Target, filamentous hemagglutinin from Xanthomonas vasicola (possibly a single domain): MDNGGALLAGANFDAHVLGTLTNTGSIAGRQLVSLDAGRIEHLGGRISGNQVALTSASDIDIQGRACER

Starting antibody Fv: VH: QVQLQQWGAGLLKPSETLSLTCGVYGESISLQAWSWVRQPPGKRLEWIGEIYPNGQTYYHPSLKSRVTISLDMSKNQFSLNLTSVTAADTAVYFCARLNVDYLFALDPWGQGTLVTVSS VL: DIQMTQSPSFVSASVGDRVTITCRASQGIDSGLAWYQQKPGKAPKLVIYAASNLQSGVPSRFSGSGSGTEFTLTISSLQPEDFATYYCQHSYDGVSFGQGTKLEIK

This is the structural model for those sequences.
């Protein structure tokens, strides 16, 4: 799953990806942003929520901004 | 720098449809969420509703049966329709960006449009 | 439905005063709170986002604090341009605004 744009939710954002989730854009929700993937590649994008939970079966590679409030 | 400019008719008769458009300049409308807010004379700000790039909408429960917010990706605009207006709908109407990077704070705002519903 | 209650509804203060405005949410909203300044005939202007973050271009005399259900906006040394109406807004579940706090010159 590749996101170079905006994946936005009005409350909770919840993604379950069997393979790699690659984010170069924005992922946002008002309450909980929960990303569960085999691998997470957050590369120069943003993840924004009141709570942010990242879960990976292997590696989480972060070269961008992840924001939790 | 993102700017919002709004337009539409400001004087309506009861039962007409309020129709306002907001143009977004300096950013693609696909990158954020977008909202309409109104302020009756001398009263607090009242959220009307919002729209997301995927077309999903959320509306204030008291207005849900009469309100439609729409996106036009090709024009980089979003709009408000409020049907069957009455004097209670007289207000200044604002468009605003729900800034997802600021935990959905409203910034920037349009200049506002006074909508008067006459008798 | 999350209700926002501001206190006080009205403040009379002098230039140089420290002013604190409180906003209470009817249920927990974590840090999903913004503060706006509005002058007559103008659109609101964002002052604080996510409870405590100062918007670009807003003077450092403005600060926000709080989480959960209770939040404050503080102006450490009031200036003539700060006389306005202030609104809190939650964005946790839908959007709603407080009733406003009018800050007037004494």
């Amino acid at each position: 799953m590749d996101n170079g744009g905006a994946l936005l939710a009005g409350a909770n954002f919840d993604a379950h990806v069997l393979g790699t989730l690659t984010n170069t854009g924005s992922i946002a929700g008002r309450q909980l942003v929960s990303l569960d993937a085999g691998r997470i590649e957050h590369l120069g994008g943003r993840i924004s929520g009141n709570q942010v939970a990242l879960t990976s079966a292997s590696d989480i590679d972060i070269q961008g901004r992840a924001c939790e409030r | 720098q993102v700017q919002l400019q709004q337009w539409g008719a400001g004087l309506l008769k009861p039962s007409e449809t309020l129709s306002l458009t907001c143009g977004v300049y300096g950013e693609s409308i696909s990158l954020q969420a977008w909202s309409w807010v109104r302020q009756p004379p001398g009263k607090r700000l009242e959220w009307i509703g919002e729209i997301y790039p995927n077309g999903q909408t959320y509306y204030h429960p008291s207005l849900k049966s009469r309100v439609t917010i729409s996106l036009d990706m090709s024009k980089n605009q979003f709009s408000l329709n409020l049907t069957s207006v009455t004097a209670a709908d007289t207000a200044v109407y604002f468009c605003a960006r729900l800034n997802v990077d600021y935990l959905f704070a409203l910034d920037p705002w349009g200049q506002g449009t006074l909508v008067t519903v006459s008798s | 439905d999350i209700q926002m209650t501001q206190s006080p509804s009205f403040v009379s203060a002098s230039v140089g005063d420290r002013v604190t405005i409180t906003c209470r949410a009817s249920q927990g909203i974590d840090s999903g709170l913004a503060w706006y300044q509005q002058k007559p005939g103008k659109a609101p202007k964002l002052v604080i986002y996510a409870a405590s973050n100062l918007q670009s271009g807003v003077p450092s005399r403005f600060s926000g604090s709080g989480s959960g259900t209770e939040f404050t906006l503080t102006i450490s040394s009031l200036q003539p341009e700060d006389f306005a109406t202030y609104y809190c807004q939650h964005s946790y579940d839908g959007v709603s605004f407080g009733q406003g706090t009018k800050l007037e010159i004494k």

The site ran across several target strands and loops. Heavy-chain residues met target Leu8, Ala28 and Arg46, the light chain reached target Gln31, and both chains contacted target Arg30, Asn50 and Arg69. Residues are numbered sequentially along each chain, not by an antibody scheme. All structures and outcomes here came from computation, not experiment. Each variant was built on and compared with the baseline, the best design up to that point.

## Variant 1

Heavy-chain F104Y was combined with light-chain Y92W/D93N. In CDR-H3, Phe104 lay against target Ala28, Gly29 and Arg30. In CDR-L3, Tyr92 contacted target Gln31 and Asn50, while Asp93 grazed Gln31.

Computed binding went up, and this became the baseline. Tyr104 kept the ring's packing and added hydrogen bonds to the target backbone at Ala9, Ala28 and Gly29. Trp92 preserved the old contacts, and Asn93 stayed peripheral. The new hydroxyl plausibly helped, though it was not tested alone.

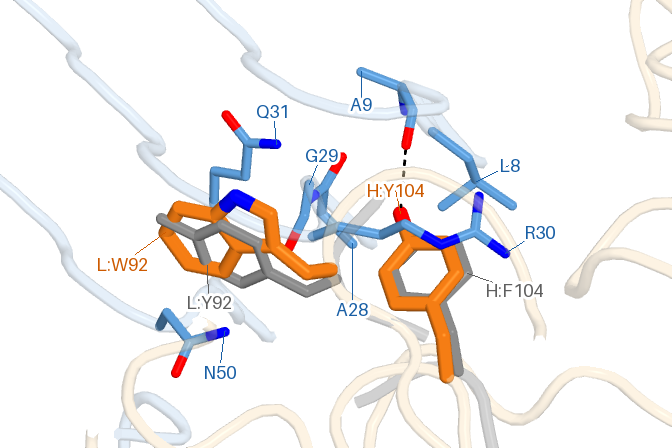
Heavy-chain F104Y and light-chain Y92W near target Ala9, Ala28 to Gln31 and Asn50, with old side chains gray, new ones orange and target residues blue. The close-ups each come from a single predicted structure, whose polar contacts are dashed; the description keeps to bonds found in a majority of the models.

## Variant 2

Heavy-chain L98W/V100I came with light-chain S91E. Val100 rested on target Leu8 and Ala28. Leu98 skirted target Arg30, with which Ser91 made a backbone hydrogen bond.

The variant ranked far worse and could not be placed reliably on the target. All three side chains grew, so crowding was one possible cause.

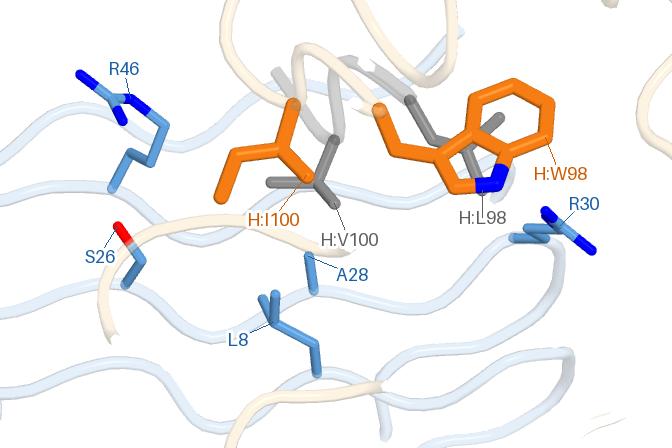
Heavy-chain L98W/V100I with target Leu8, Ala28 and Arg30.

## Variant 3

Heavy-chain Y104F removed the hydroxyl that bonded to the target backbone, and light-chain W92T replaced the ring lying on target Gln31 and Asn50.

Predicted affinity was much lower, with no dependable model of the complex. Threonine offers far less packing surface than tryptophan, and that loss may have compounded the missing hydrogen bonds.

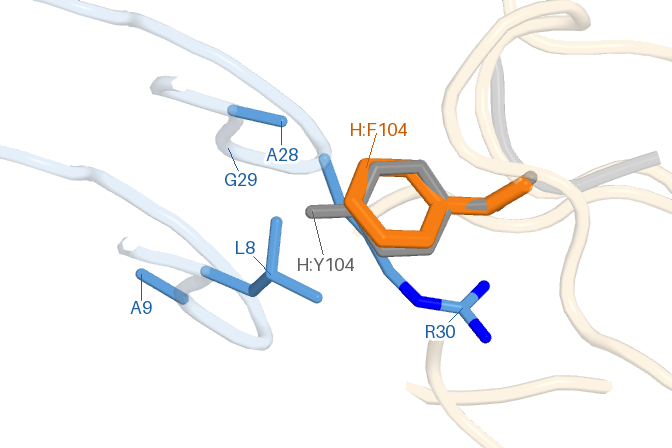
Heavy-chain Y104F with target Ala9, Ala28, Gly29 and Arg30.

## Variant 4

Heavy-chain L31Q/E50D was joined by light-chain S91Y. Leu31 brushed target Ala6 and Leu8. Glu50, in CDR-H2, formed a salt bridge with target Arg30, which Ser91 also bonded.

The calculation strongly disfavored this set and left its binding mode uncertain. Aspartate keeps the charge but is one carbon shorter, so it may have fallen short of the arginine. Tyrosine could also have crowded the same spot.

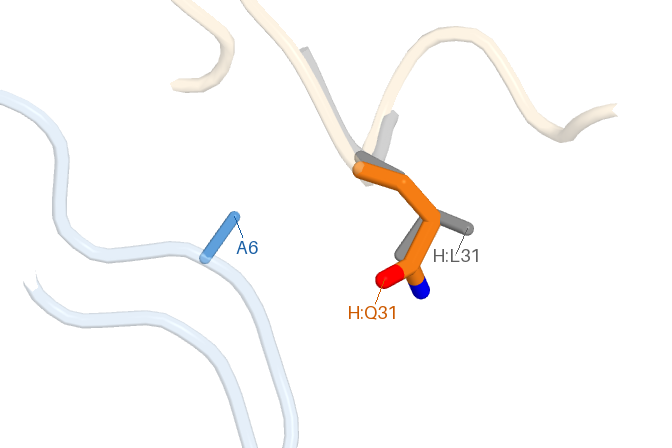
Heavy-chain L31Q beside target Ala6.

## Variant 5

Heavy-chain L103F changed a CDR-H3 residue sitting on target Gly49 and Asn50. Light-chain Y49S changed a framework residue with no consistent target contact.

Computed binding went down. Phe103 packed against target Arg69 instead, and light-chain Asp30 and Ser31 lost hydrogen bonds to target Gln51 and Asn50, respectively. The new ring may have disturbed its neighbors, or the framework tyrosine may have been supporting the loops.

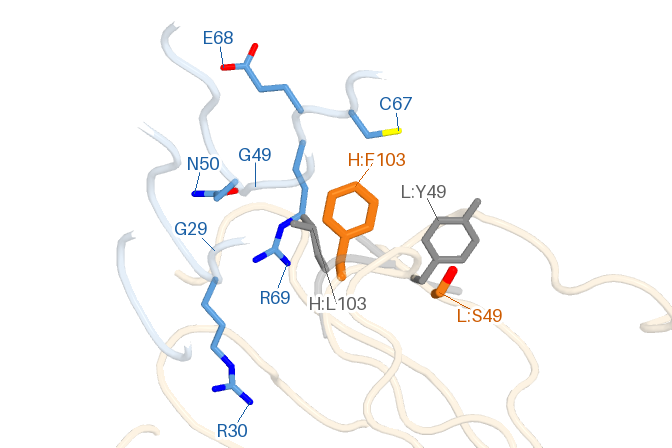
Heavy-chain L103F and light-chain Y49S with target Gly49, Asn50 and Arg69.

## Variant 6

Heavy-chain L103Q altered the same leucine on target Gly49 and Asn50, while light-chain G94D added an acid at the fringe of target Arg30.

The variant ranked about the same, and the baseline was kept. Gln103 hydrogen-bonded to target Asn50 but no longer packed on Gly49, perhaps an even trade. Asp94 formed no salt bridge, a reminder that a nearby opposite charge does not guarantee one.

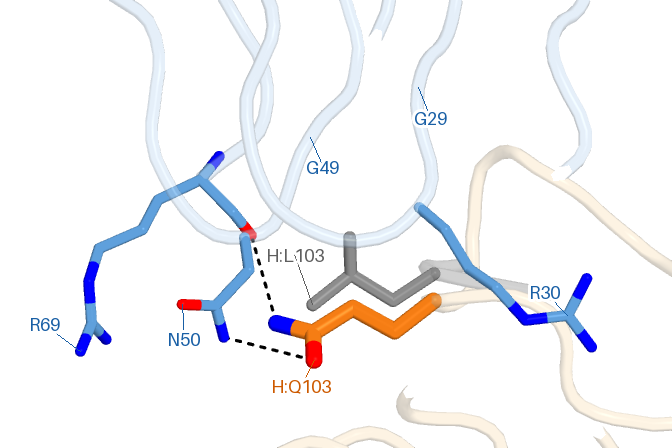
Heavy-chain L103Q with target Gly49 and Asn50.

## Variant 7

Both mutations in heavy-chain L98Y/D101E lay in CDR-H3. Leu98 had little contact with target Arg30, whereas Asp101 packed against target Arg46 and formed a salt bridge with it.

The pair was predicted to stabilize the complex and was carried forward. Glu101 retained the salt bridge, Tyr98 remained marginal, and heavy-chain Tyr104 lost its bond to target Gly29. The longer acid may have reached Arg46 more comfortably, but the contacts did not explain the gain.

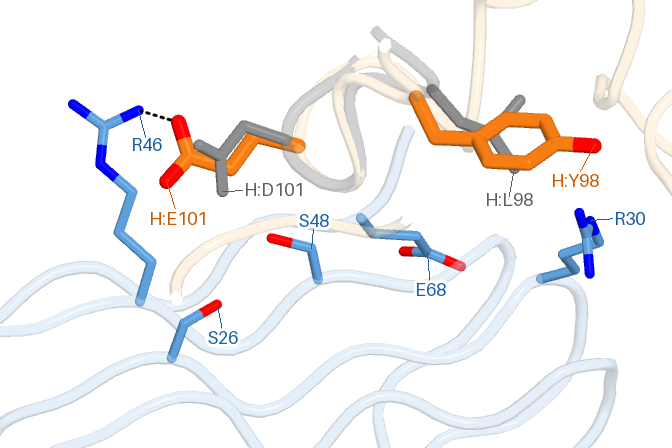
Heavy-chain L98Y/D101E with target Arg30 and Arg46.

## Variant 8

Heavy-chain P53H/Y98D was paired with light-chain G94W. Pro53, in CDR-H2, leaned on target Leu8, while Tyr98 and Gly94 sat at the edge of target Arg30.

Computed binding dropped sharply, and no trustworthy pose emerged. Removing proline could have loosened a loop and a hydrophobic contact together, and tryptophan may not have fitted the space left by glycine.

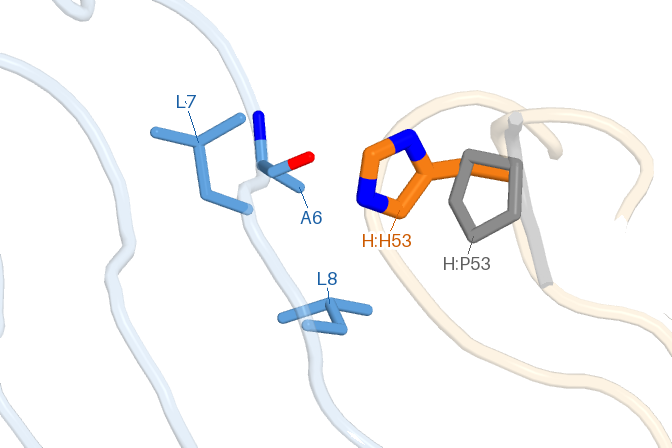
Heavy-chain P53H overlaid on the baseline pose, with target Ala6, Leu7 and Leu8.

## Variant 9

Heavy-chain Y52I/V100R changed two residues on target Leu8. Tyr52 also covered target Ala9 and Gly10 and hydrogen-bonded to Arg30, while Val100 reached target Ala28.

This variant ranked far worse, without a convincing bound structure. Isoleucine lacks tyrosine's broad face and hydroxyl, and arginine probably suited neither the nonpolar patch nor the positive charges around it.

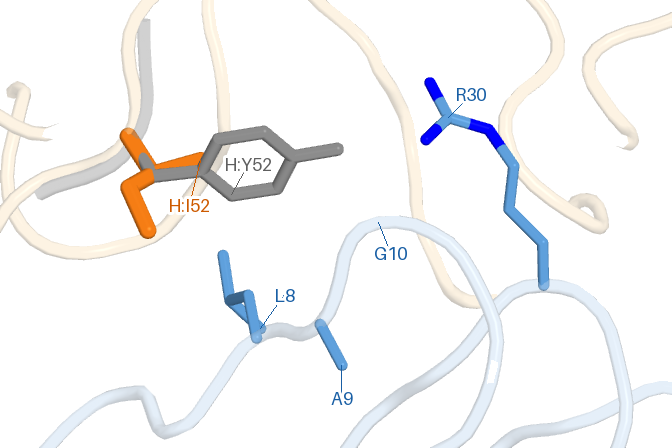
Heavy-chain Y52I overlaid on the baseline pose, with target Leu8, Ala9, Gly10 and Arg30.

## Variant 10

Light-chain G94S/V95A altered adjacent CDR-L3 residues, each in only faint contact with target Arg30.

Predicted affinity was higher, making this the new baseline. Ser94 still only grazed the arginine, and Ala95 made no lasting contact. With no new interaction to account for the gain, a change in loop shape or flexibility was one possibility.

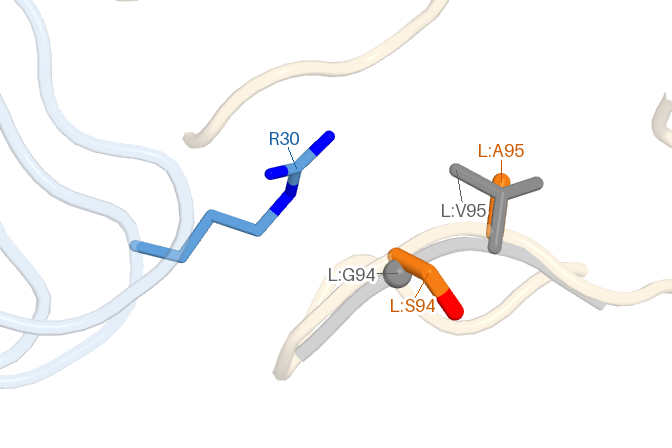
Light-chain G94S/V95A beside target Arg30.

## Variant 11

Heavy-chain L103S shortened a side chain that now touched target Gly49, Asn50 and Arg69. Light-chain S91W enlarged one that by this stage only skimmed target Arg30.

The combination was predicted to destabilize the complex greatly, and its pose was unresolved. Serine presumably gave up packing, while tryptophan may have been too bulky beside the arginine.

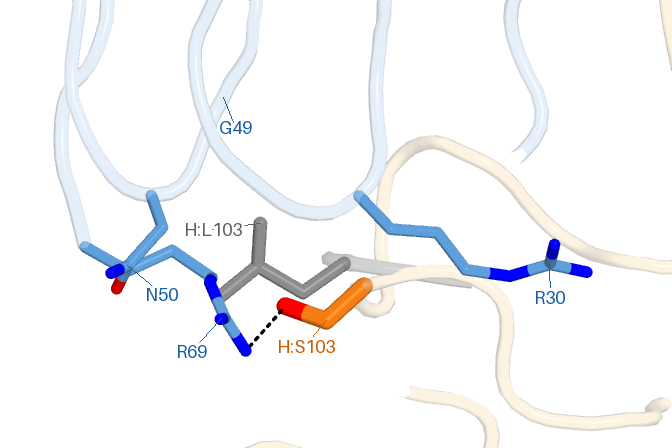
Heavy-chain L103S with target Gly49, Asn50 and Arg69.

## Variant 12

In light-chain G32Y/S94D, the original residues made only slight contacts: Gly32, in CDR-L1, with target Asn50, and Ser94 with target Arg30.

The calculation heavily disfavored the pair and found no reliable pose. Asp94 had been tolerated in variant 6, so suspicion fell mainly on the tyrosine, which may have had no room.

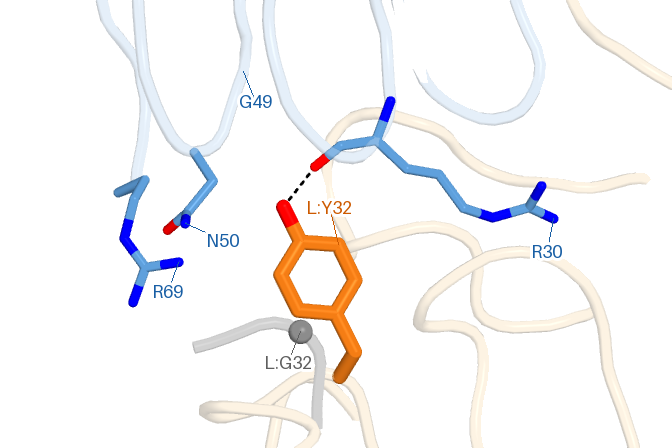
Light-chain G32Y with target Arg30, Gly49, Asn50 and Arg69.

## Variant 13

Heavy-chain L103F returned, this time with light-chain S91Q. Leu103 lay across target Gly49, Asn50 and Arg69, and Ser91 was at the margin of target Arg30.

Computed binding went up substantially, and the variant became the baseline. Phe103 packed along target Cys67, Glu68 and Arg69. Gln91 hydrogen-bonded to target Arg30 and made a backbone hydrogen bond with Arg69. Nearby, light-chain Ala50 gained packing on target Arg69, and light-chain Asp30 bonded to target Asn50 as Ser31 let go.

Glutamine's slender, neutral side chain seemed well suited to the space between the arginines. Since L103F had ranked worse in variant 5, its value probably depended on the accompanying residues.

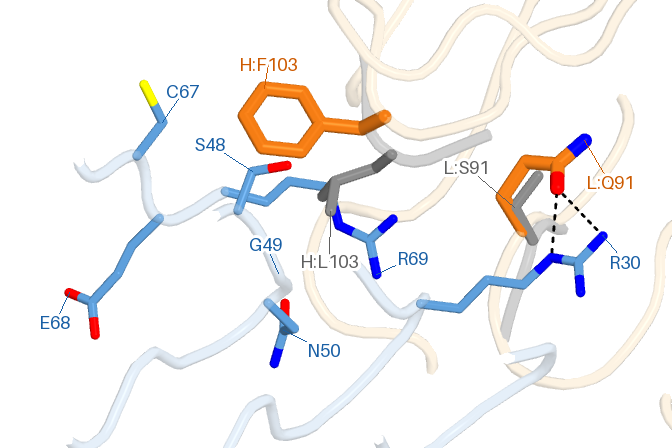
Heavy-chain L103F and light-chain S91Q with target Arg30, Cys67, Glu68 and Arg69.

## Variant 14

Heavy-chain L31V/Q32I modified CDR-H1, where Leu31 now rested on target Gly5 and Gln32 lightly touched target Leu8.

Predicted affinity was far lower, and the complex could not be modelled with confidence. Such modest contacts hardly explained this, although two adjacent beta-branched residues might have distorted the loop.

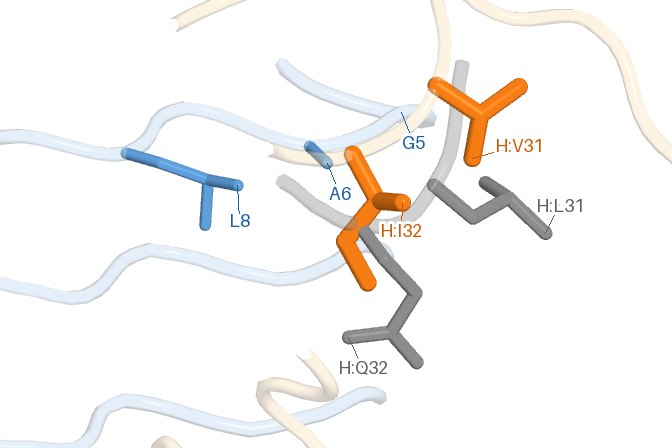
Heavy-chain L31V/Q32I with target Gly5, Ala6 and Leu8.

## Variant 15

Heavy-chain Y104F and light-chain W92Y restored two starting residues. Tyr104 was bonded to the backbone of target Ala9 and Ala28, and Trp92 covered target Gln31 and Asn50.

The variant ranked much worse. Phe104 kept its packing but not the hydrogen bonds, and Tyr92 held target Gln31 but lost Asn50. Heavy-chain Tyr98 also lost a hydrogen bond it had acquired with target Arg30. The result supported the Tyr104 and Trp92 pair without separating their contributions.

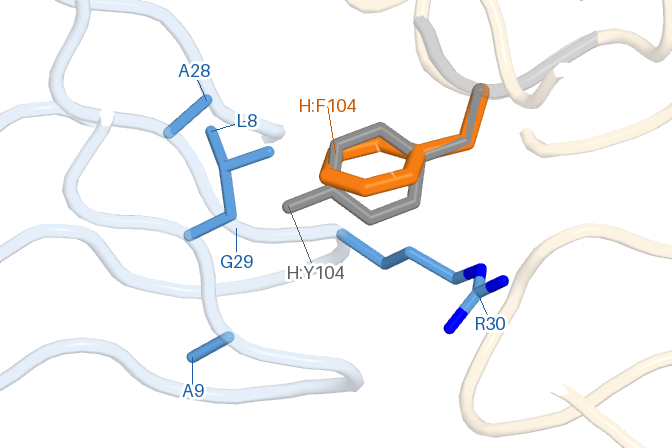
Heavy-chain Y104F with target Ala9, Ala28, Gly29 and Arg30.

## Variant 16

Heavy-chain E101R reversed the charge that paired with target Arg46. Light-chain S94T added a methyl group to a residue that now shared a backbone hydrogen bond with target Arg30.

Computed binding fell steeply, leaving no credible pose. Repulsion in place of a salt bridge was the likeliest cause, though threonine may have contributed.

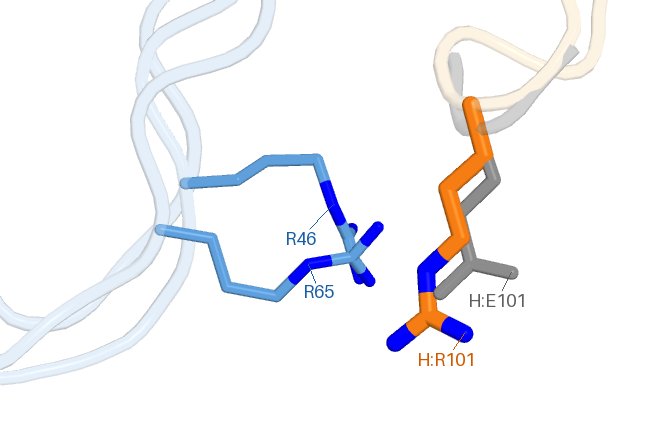
Heavy-chain E101R overlaid on the baseline pose, with target Arg46 and Arg65.

## Variant 17

Heavy-chain P53G/F103A was combined with light-chain S31D. Pro53 contacted target Leu8, Phe103 spanned target Cys67 to Arg69, and Ser31 just reached Arg69.

These mutations were strongly disfavored by the calculation, which could not settle on a pose. Stripping packing from two separate patches probably outweighed any attraction between the new aspartate and the arginine.

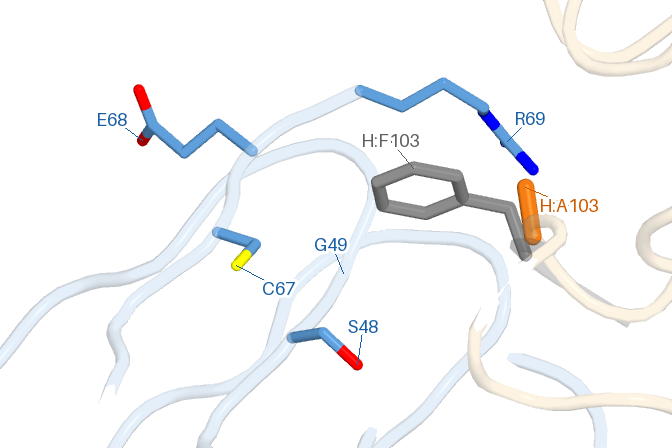
Heavy-chain F103A overlaid on the baseline pose, with target Cys67, Glu68 and Arg69.

## Variant 18

Heavy-chain Y98L replaced the tyrosine hydrogen-bonded to target Arg30, and light-chain G32S added a side chain at the rim of target Arg69.

Predicted affinity was much lower. Ser32 packed on and hydrogen-bonded to target Arg69, but Leu98 could not bond to Arg30. Light-chain Gln91 also lost its backbone bond with target Arg69, gaining one with Arg30, and light-chain Trp92 came off target Asn50. The new contact apparently did not repay these losses.

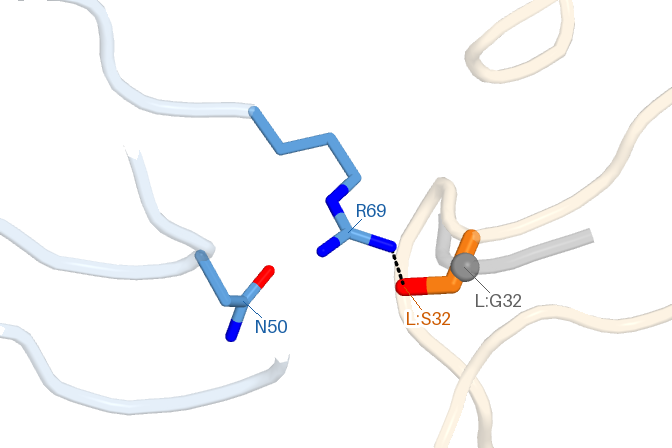
Light-chain G32S with target Asn50 and Arg69.

## The final design

Variant 13 was the best overall, ranking far better than the start with a confidently predicted interface. It carried heavy-chain L98Y/D101E/L103F/F104Y and light-chain S91Q/Y92W/D93N/G94S/V95A.

Final sequence: VH: QVQLQQWGAGLLKPSETLSLTCGVYGESISLQAWSWVRQPPGKRLEWIGEIYPNGQTYYHPSLKSRVTISLDMSKNQFSLNLTSVTAADTAVYFCARYNVEYFYALDPWGQGTLVTVSS VL: DIQMTQSPSFVSASVGDRVTITCRASQGIDSGLAWYQQKPGKAPKLVIYAASNLQSGVPSRFSGSGSGTEFTLTISSLQPEDFATYYCQHQWNSASFGQGTKLEIK

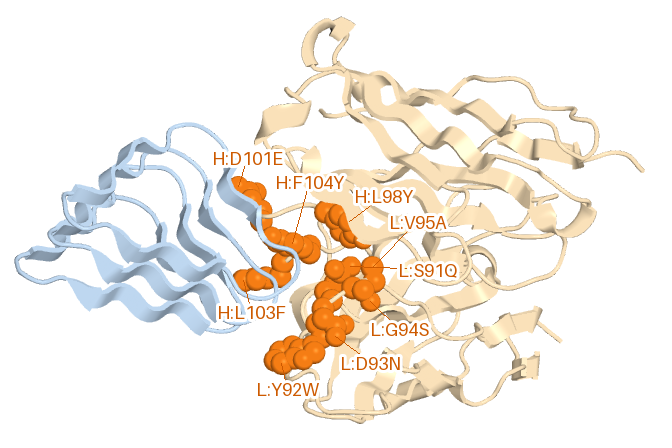
The whole final complex, with the target pale blue, the antibody pale orange and side chains that differ from the start as orange spheres.

## What the target wanted

The predictions favored surrounding target Arg30 with polar partners: a salt bridge from heavy-chain Glu50 and hydrogen bonds from heavy-chain Tyr52 and Tyr98 and light-chain Gln91 and Ser94. Opposite target Arg46, they favored an acid at heavy-chain 101.

Aromatic side chains supplied much of the modelled packing. Heavy-chain Tyr104 covered target Ala28 to Arg30 while bonding to exposed backbone, heavy-chain Phe103 covered target Cys67 to Arg69 when accompanied by light-chain Gln91, and light-chain Trp92 covered target Gln31 and Asn50. Target Leu8 was enclosed by the nonpolar surfaces of heavy-chain Tyr52, Pro53 and Val100.

The calculation disfavored variants with arginine at heavy-chain 100 or 101, small residues at heavy-chain 103, phenylalanine at heavy-chain 104, or large rings at light-chain 32, 91 or 94. Because every variant combined mutations, these preferences were inferred from groups of changes, and actual binding remained untested.